# Substitutions in a minibinder against a Pseudomonas viridiflava insulinase family protein

The target was an insulinase family protein from Pseudomonas viridiflava, possibly a single domain of it.

Target sequence: GKRWQTQASPSSESAVVLFCPAPSASAEDEAARRMLAHLLQARFYQRLRVELQLGYAVFSGIRQIDGTTGLLFGVQSPVCDVDQLVAHIEDFLSALPELITNA

Starting binder: LADLSPEERAAVARYLERYFDEGIRDGLLLANARLPPDAERVTLPSRRRDADGNPIPETITVPKAEVFGDDEELFAAFVER

This is the structural model for those sequences.
């Protein structure tokens, strides 16, 4: 075909990394970003690896990519295609405001 | 898990609302379970869209360490066998 714009691996592994720019204008923002990243590391793993059992490699953290600081989310899965993995990450991130306020 | 004070939770919530929600929509995506074992760089296509909702065809290519750090086990999970 002439269109290979989105390609899931046909084998037993699909993998995504989503980098979300998270800039900071102050020391207060940097502290908040660090606290958020710390909370996310455990909760992202708990949700995607433990509860949803999507795959073995599930990680998140702060990265500086091409000069921009942000939060990185990665998952490798033998059971989901790329679009499903992205949807799971986006669903997790959409629930964060409730998670933080209801904790 | 960390027990954040009410002030800390509020600061995190304000930060999340201001900055992170925009980042989710403008994030960069590596959708590649087939990195060569000797890859030194990775290419991340943009998920950004213009004002009309059309995809912006941009990518960045960066050293793999910017994505995976020095974590060899993490990188290995993304290498095609």
């Amino acid at each position: 075909g002439k269109r290979w714009q989105t390609q899931a691996s046909p084998s037993s592994e699909s993998a995504v990394v989503l980098f979300c720019p998270a800039p900071s204008a102050s020391a207060e923002d940097e502290a908040a970003r660090r606290m958020l990243a710390h909370l996310l590391q455990a909760r992202f793993y708990q949700r995607l690896r433990v509860e949803l059992q999507l795959g073995y490699a599930v990680f998140s953290g702060i990265r500086q990519i091409d000069g921009t600081t942000g939060l990185l989310f990665g998952v490798q899965s033998p059971v989901c295609d790329v679009d499903q993995l992205v949807a799971h990450i986006e669903d997790f991130l959409s629930a964060l405001p409730e998670l933080i306020t209801n904790a | 898990l960390a027990d954040l004070s009410p002030e800390e939770r509020a600061a995190v919530a304000r930060y999340l609302e201001r900055y992170f929600d925009e980042g989710i929509r403008d994030g960069l995506l590596l959708a590649n379970a087939r990195l060569p074992p000797d890859a030194e760089r990775v290419t991340l296509p943009s998920r950004r869209r213009d004002a009309d909702g059309n995809p912006i065809p941009e990518t960045i290519t960066v050293p793999k360490a910017e994505v995976f750090g020095d974590d060899e086990e993490l990188f290995a999970a993304f290498v095609e066998r």

All complexes were modeled, so every structure and binding outcome here is a prediction rather than a measurement.

## Step 1: E66->D and V67->S

Each step altered the template, the best binder so far, initially the starting sequence. Binder E66 touched target I65 and hydrogen-bonded to the target's D66 backbone, while binder V67 rested against target V17.

Computed binding went down sharply. The variant could not be placed reliably, although shortening one side chain and making the other polar may have thinned a hydrophobic contact.

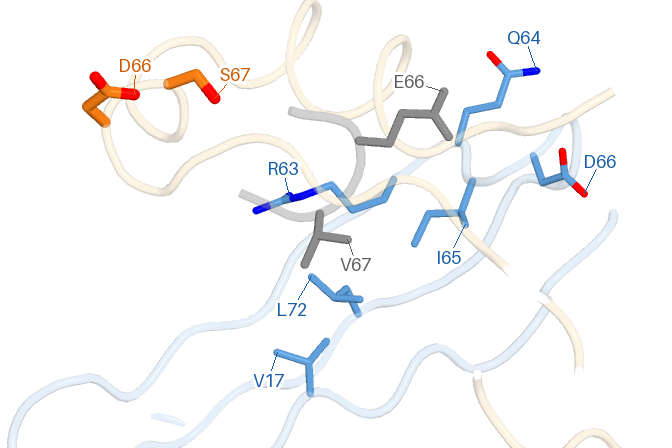
V67->S and E66->D overlaid on the earlier pose near target V17, I65 and D66, with old side chains gray, new ones orange and target residues blue. These views use one predicted model apiece and draw its polar contacts as dashes; only those that persist from model to model count as bonds in the text.

## Step 2: F20->P and A33->L

F20, in the binder's first helix, contacted target L93, and loop residue A33 met target A15.

The prediction was essentially unchanged, and the template stayed. P20 had no lasting partner, and L33 only grazed the target. The contacts do not explain why a helix-breaking proline was tolerated.

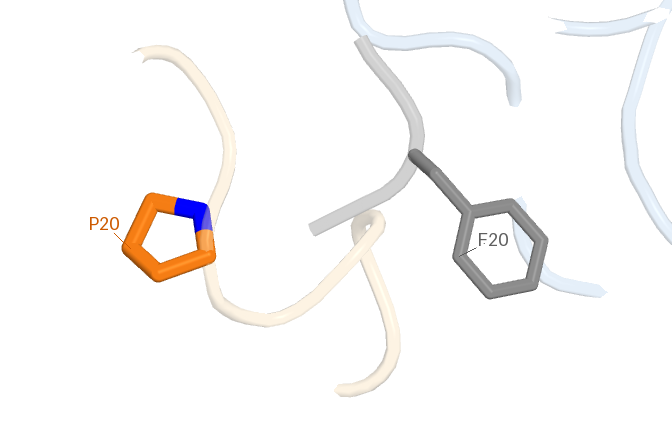
F20->P, with the old binder overlaid on the new pose and no target residue near enough to draw.

## Step 3: V12->F and V67->Y

Binder V12 sat among target M35, L36 and I100, and binder V67 against target V17.

The pair was far inferior by the score. Y67 reached additional partners, target I65 and L72, but F12 traded target M35 and I100 for A32. The ring may have fitted poorly where valine had bridged two target helices.

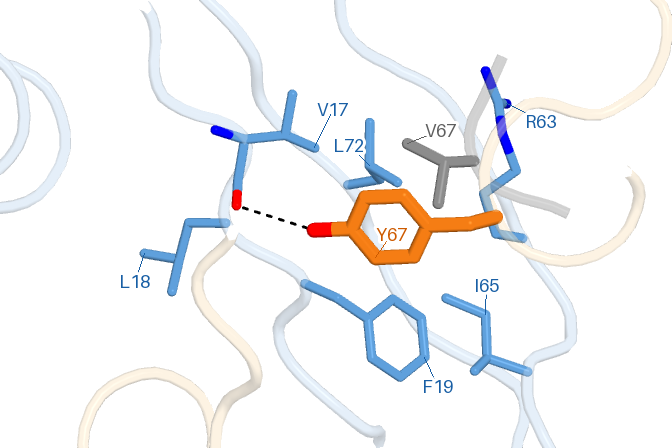
V67->Y beside target V17, R63, I65 and L72.

## Step 4: G27->D and V67->W

Binder G27, in a loop, only brushed target F19 and P21. Binder V67 again started against target V17.

Computed binding held about level, so neither substitution was kept. D27 formed a salt bridge with target R3, and W67 covered target V17, F19, I65 and L72. Losses elsewhere, at target P23 and L93, may have offset these gains.

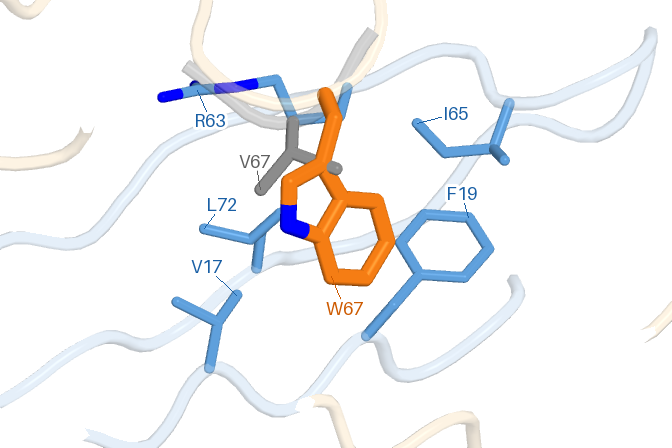
V67->W among target V17, F19, I65 and L72.

## Step 5: L28->M and E66->F

L28, in the binder's first strand, met target F19 through both backbone and side chain. Binder E66 lay against target I65 and D66.

These substitutions were predicted to diminish binding greatly, and no dependable complex emerged. Both replacements of E66 had now ended this way, suggesting that glutamate mattered, though neither was tested alone.

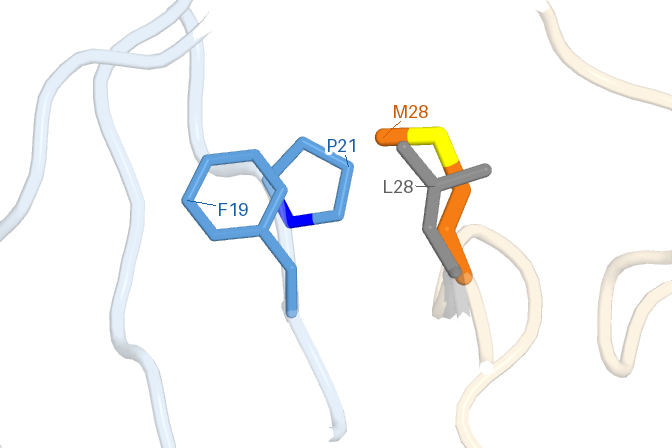
L28->M near target F19 and P21.

## Step 6: R34->H and F68->P

Binder R34 had no regular partner, and binder F68 lay at the fringe of target R63.

The variant came out far behind in the prediction, with its placement uncertain. Proline lacks a backbone NH and may have distorted the binder's second helix, which carried E66 and V67.

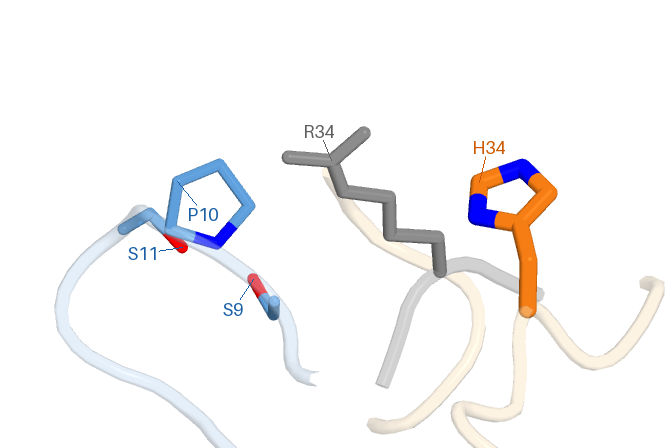
R34->H overlaid on the earlier pose near target S9, P10 and S11.

## Step 7: L16->F and G27->A

Binder L16 touched target L36, L96 and P97, while binder G27 made only glancing contact.

Computed binding went up, and this variant became the template. F16 lay against target L96, P97 and I100, and A27 reached target L18 and C20. Both additions plausibly buried more nonpolar surface, and either could have supplied the gain.

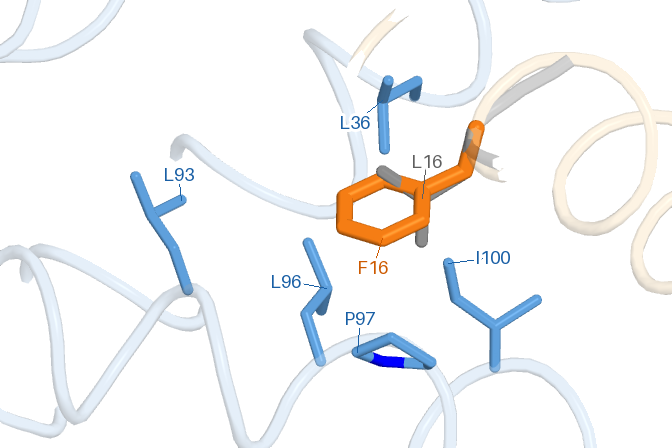
L16->F among target L36, L96, P97 and I100.

## Step 8: L29->M and N32->F

Binder L29 contacted target V16, L18 and V86. Binder N32 touched target S14 and hydrogen-bonded to the target's A15 backbone.

The pair was inferior by the score. M29 exchanged target L18 and V86 for W4, while F32 retained the backbone pairing. Branched leucine may have filled its hollow better than flexible methionine.

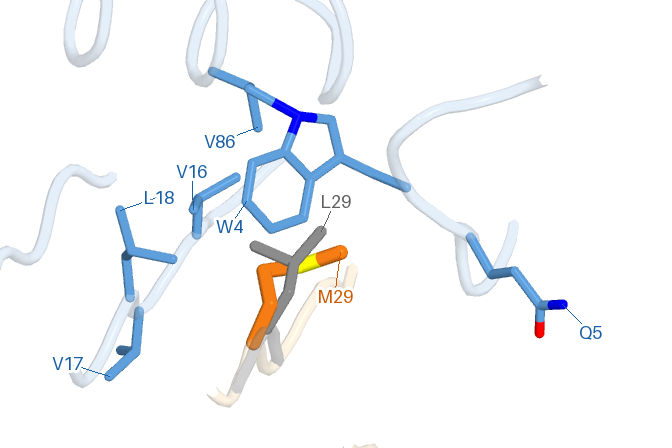
L29->M near target W4, V16, L18 and V86.

## Step 9: L28->W and N32->Q

Binder L28 paired with target F19, and binder N32 lay beside target S14 and A15.

This variant fell behind in the prediction. W28 added target I65, but Q32 kept only its backbone pairing, and binder Y15 lost hydrogen bonds to target A22 and P23. The cause remained unclear.

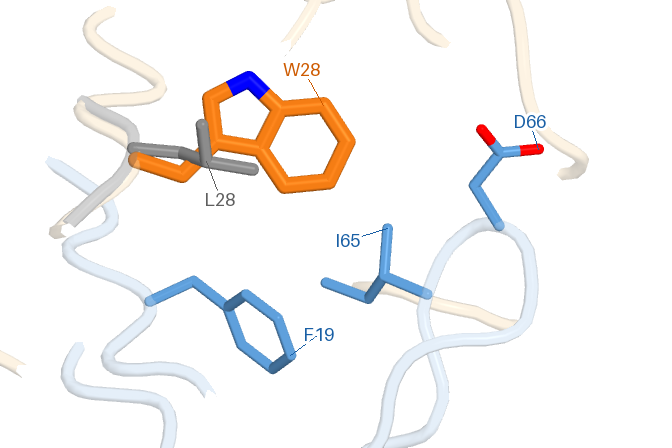
L28->W beside target F19, I65 and D66.

## Step 10: R9->Q and F78->H

Binder R9 reached target I100 and A103. F78, in the binder's third helix, covered target A15, V16 and V17.

Computed binding went down steeply. The binder settled differently, with H78 against target E13, Y56 and Q76, while Q9 kept only a hydrogen bond to the target's A103 backbone. Polar histidine probably suited the nonpolar strand face poorly.

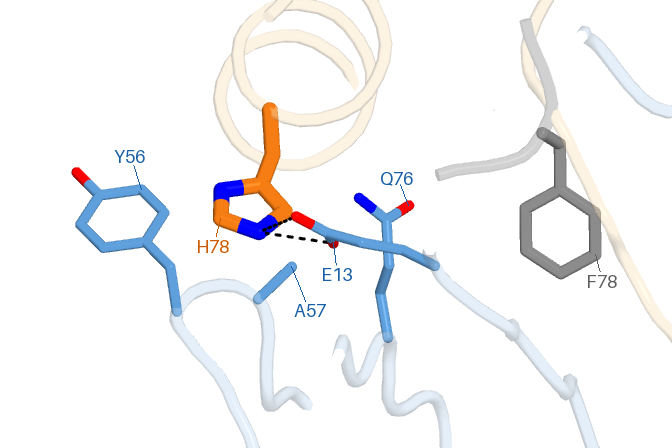
F78->H near target E13, Y56 and Q76, with the old binder overlaid on the new pose.

## Step 11: R18->D and L44->A

Binder R18 formed a salt bridge with target D29, and binder L44 touched target I65.

The substitutions were predicted to diminish binding. Neither new residue held a contact. Aspartate would be expected to repel target D29, and alanine was probably too short to reach target I65.

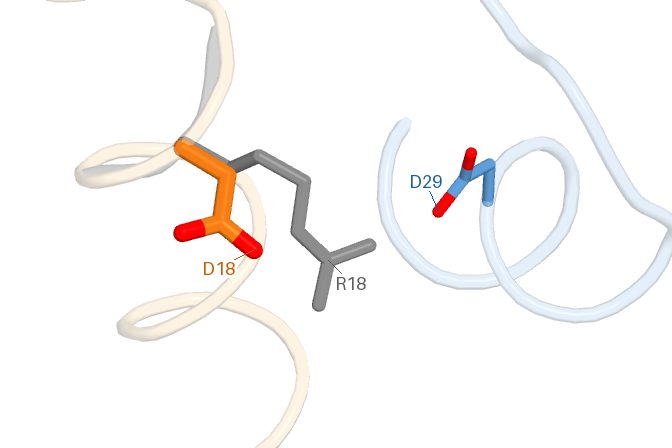
R18->D opposite target D29.

## Step 12: L28->W and P45->Q

Binder L28 rested against target F19, while P45, in the binder's second strand, had no consistent partner.

The pair was superior by the score and entered the template. W28 spanned target F19 and P21, binder R14 gained a salt bridge with target E28, and Q45 stayed unengaged. The broad indole may have helped, or removing proline may have relaxed the strand. Step 9 showed that W28 did not guarantee a gain.

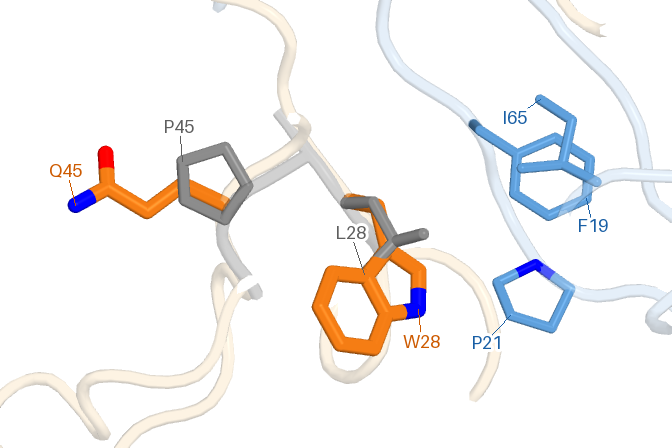
L28->W and P45->Q, with target F19, P21 and I65.

## Step 13: A31->M and V62->H

Binder A31 faced target V82, and binder V62 contacted target I65 and D66.

The prediction put this variant far behind. H62 kept its partners and added a hydrogen bond, but M31 switched to target V17, and binder N32 lost its backbone pairing with target A15. Methionine's bulk may have pried the strands apart.

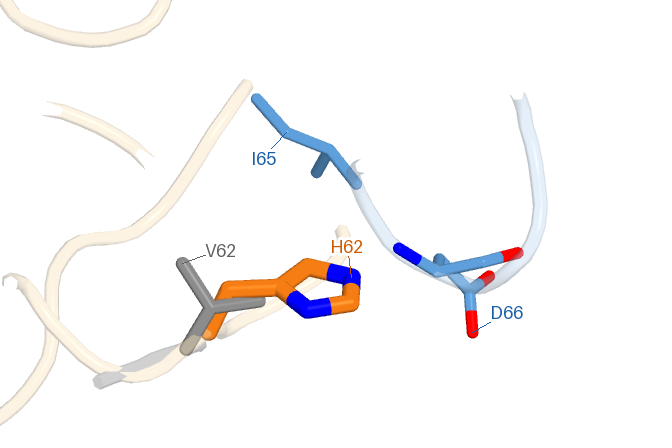
V62->H beside target I65 and D66.

## Step 14: R14->K and Y19->G

Binder R14 paired with target E28, and binder Y19 leaned on target P23, hydrogen-bonding to its backbone.

Computed binding went down. K14 did not sustain the salt bridge, and G19 hardly reached the target. Glycine removed an aromatic contact and may also have loosened the helix.

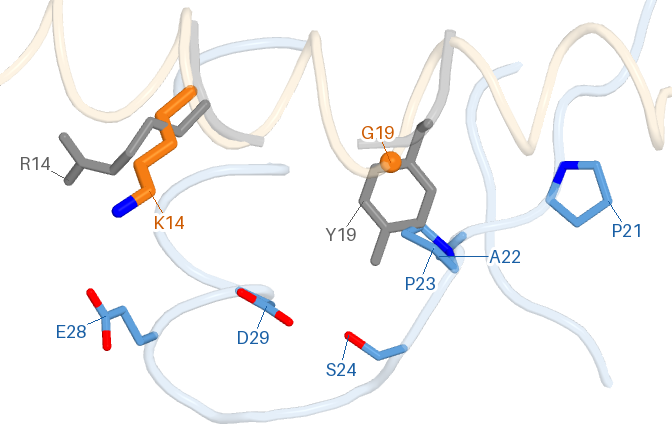
Y19->G and R14->K near target P23, E28 and D29.

## Step 15: D26->R and L30->R

Binder D26 skimmed target P21, and binder L30 met target V17 through backbone and side chain.

The variant was inferior by the score. Both arginines retained the old contacts, but binder A31 lost target V82 and binder R14 lost its salt bridge. A charge beside nonpolar target V17 may have been costly.

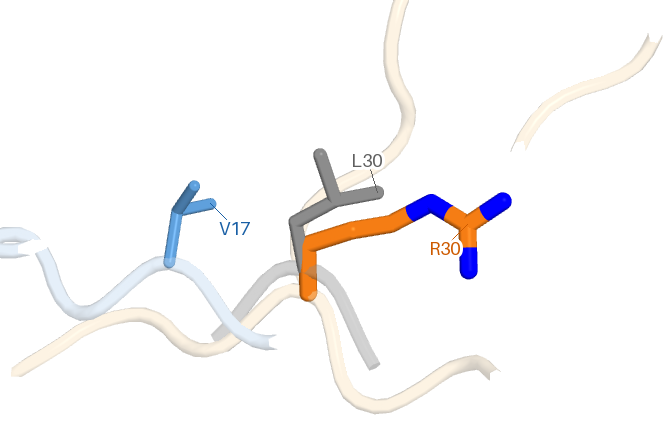
L30->R against target V17.

## Step 16: N32->V and A65->S

In this template, binder N32 made only its backbone pairing with target A15, and binder A65 had no persistent contact.

The substitutions were predicted to boost binding and were kept. V32 preserved the pairing and S65 stayed unengaged, so the contacts do not explain the gain. Valine favors strands more than asparagine, glutamine or phenylalanine does, and may have steadied this one.

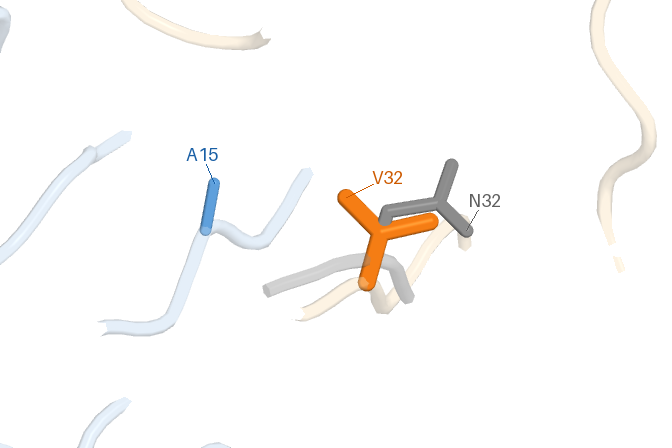
N32->V beside target A15.

## The resulting design

The step 16 variant was the best overall, far superior to the start by the score, with a confidently modeled interface. It carried L16->F, G27->A, L28->W, N32->V, P45->Q and A65->S.

Final binder: LADLSPEERAAVARYFERYFDEGIRDAWLLAVARLPPDAERVTLQSRRRDADGNPIPETITVPKSEVFGDDEELFAAFVER

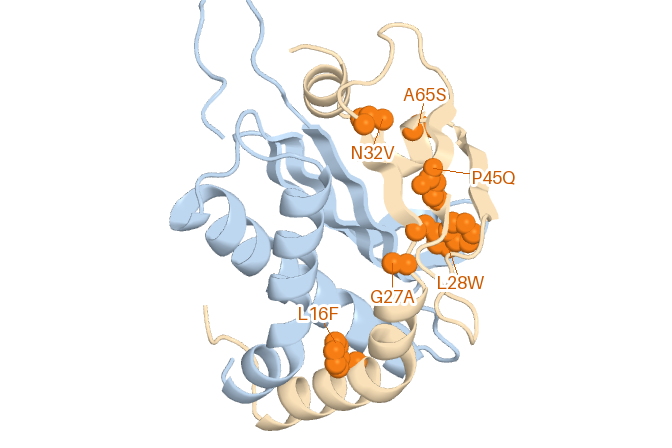
The final complex, with the target pale blue, the binder pale orange and side chains that differ from the start as orange spheres.

## What the target wants from a binder

The predictions favored a binder strand, residues 28 to 32, paired with the backbone of target F19, V17 and A15. Its preferred side chains were a broad aromatic at 28, leucines at 29 and 30, small alanine at 31 and strand-forming valine at 32, with alanine just before it at 27.

Against the target's helices, the models favored compact V12 and aromatic Y15, F16, Y19 and F20 on the binder, although position 20 tolerated proline early on. Arginines at binder 14 and 18 suited acidic target E28 and D29. Across the target's sheet, the favored binder kept E66 beside target I65 and D66, and nonpolar V67 and F78 over target V17.

Since substitutions came in pairs, individual blame remained uncertain. With that caution, the predictions argued against bulk at binder 12 or 31, methionine at 29, charge at 30, an acid at 18, glycine at 19, proline at 68, a polar ring at 78, and replacing E66.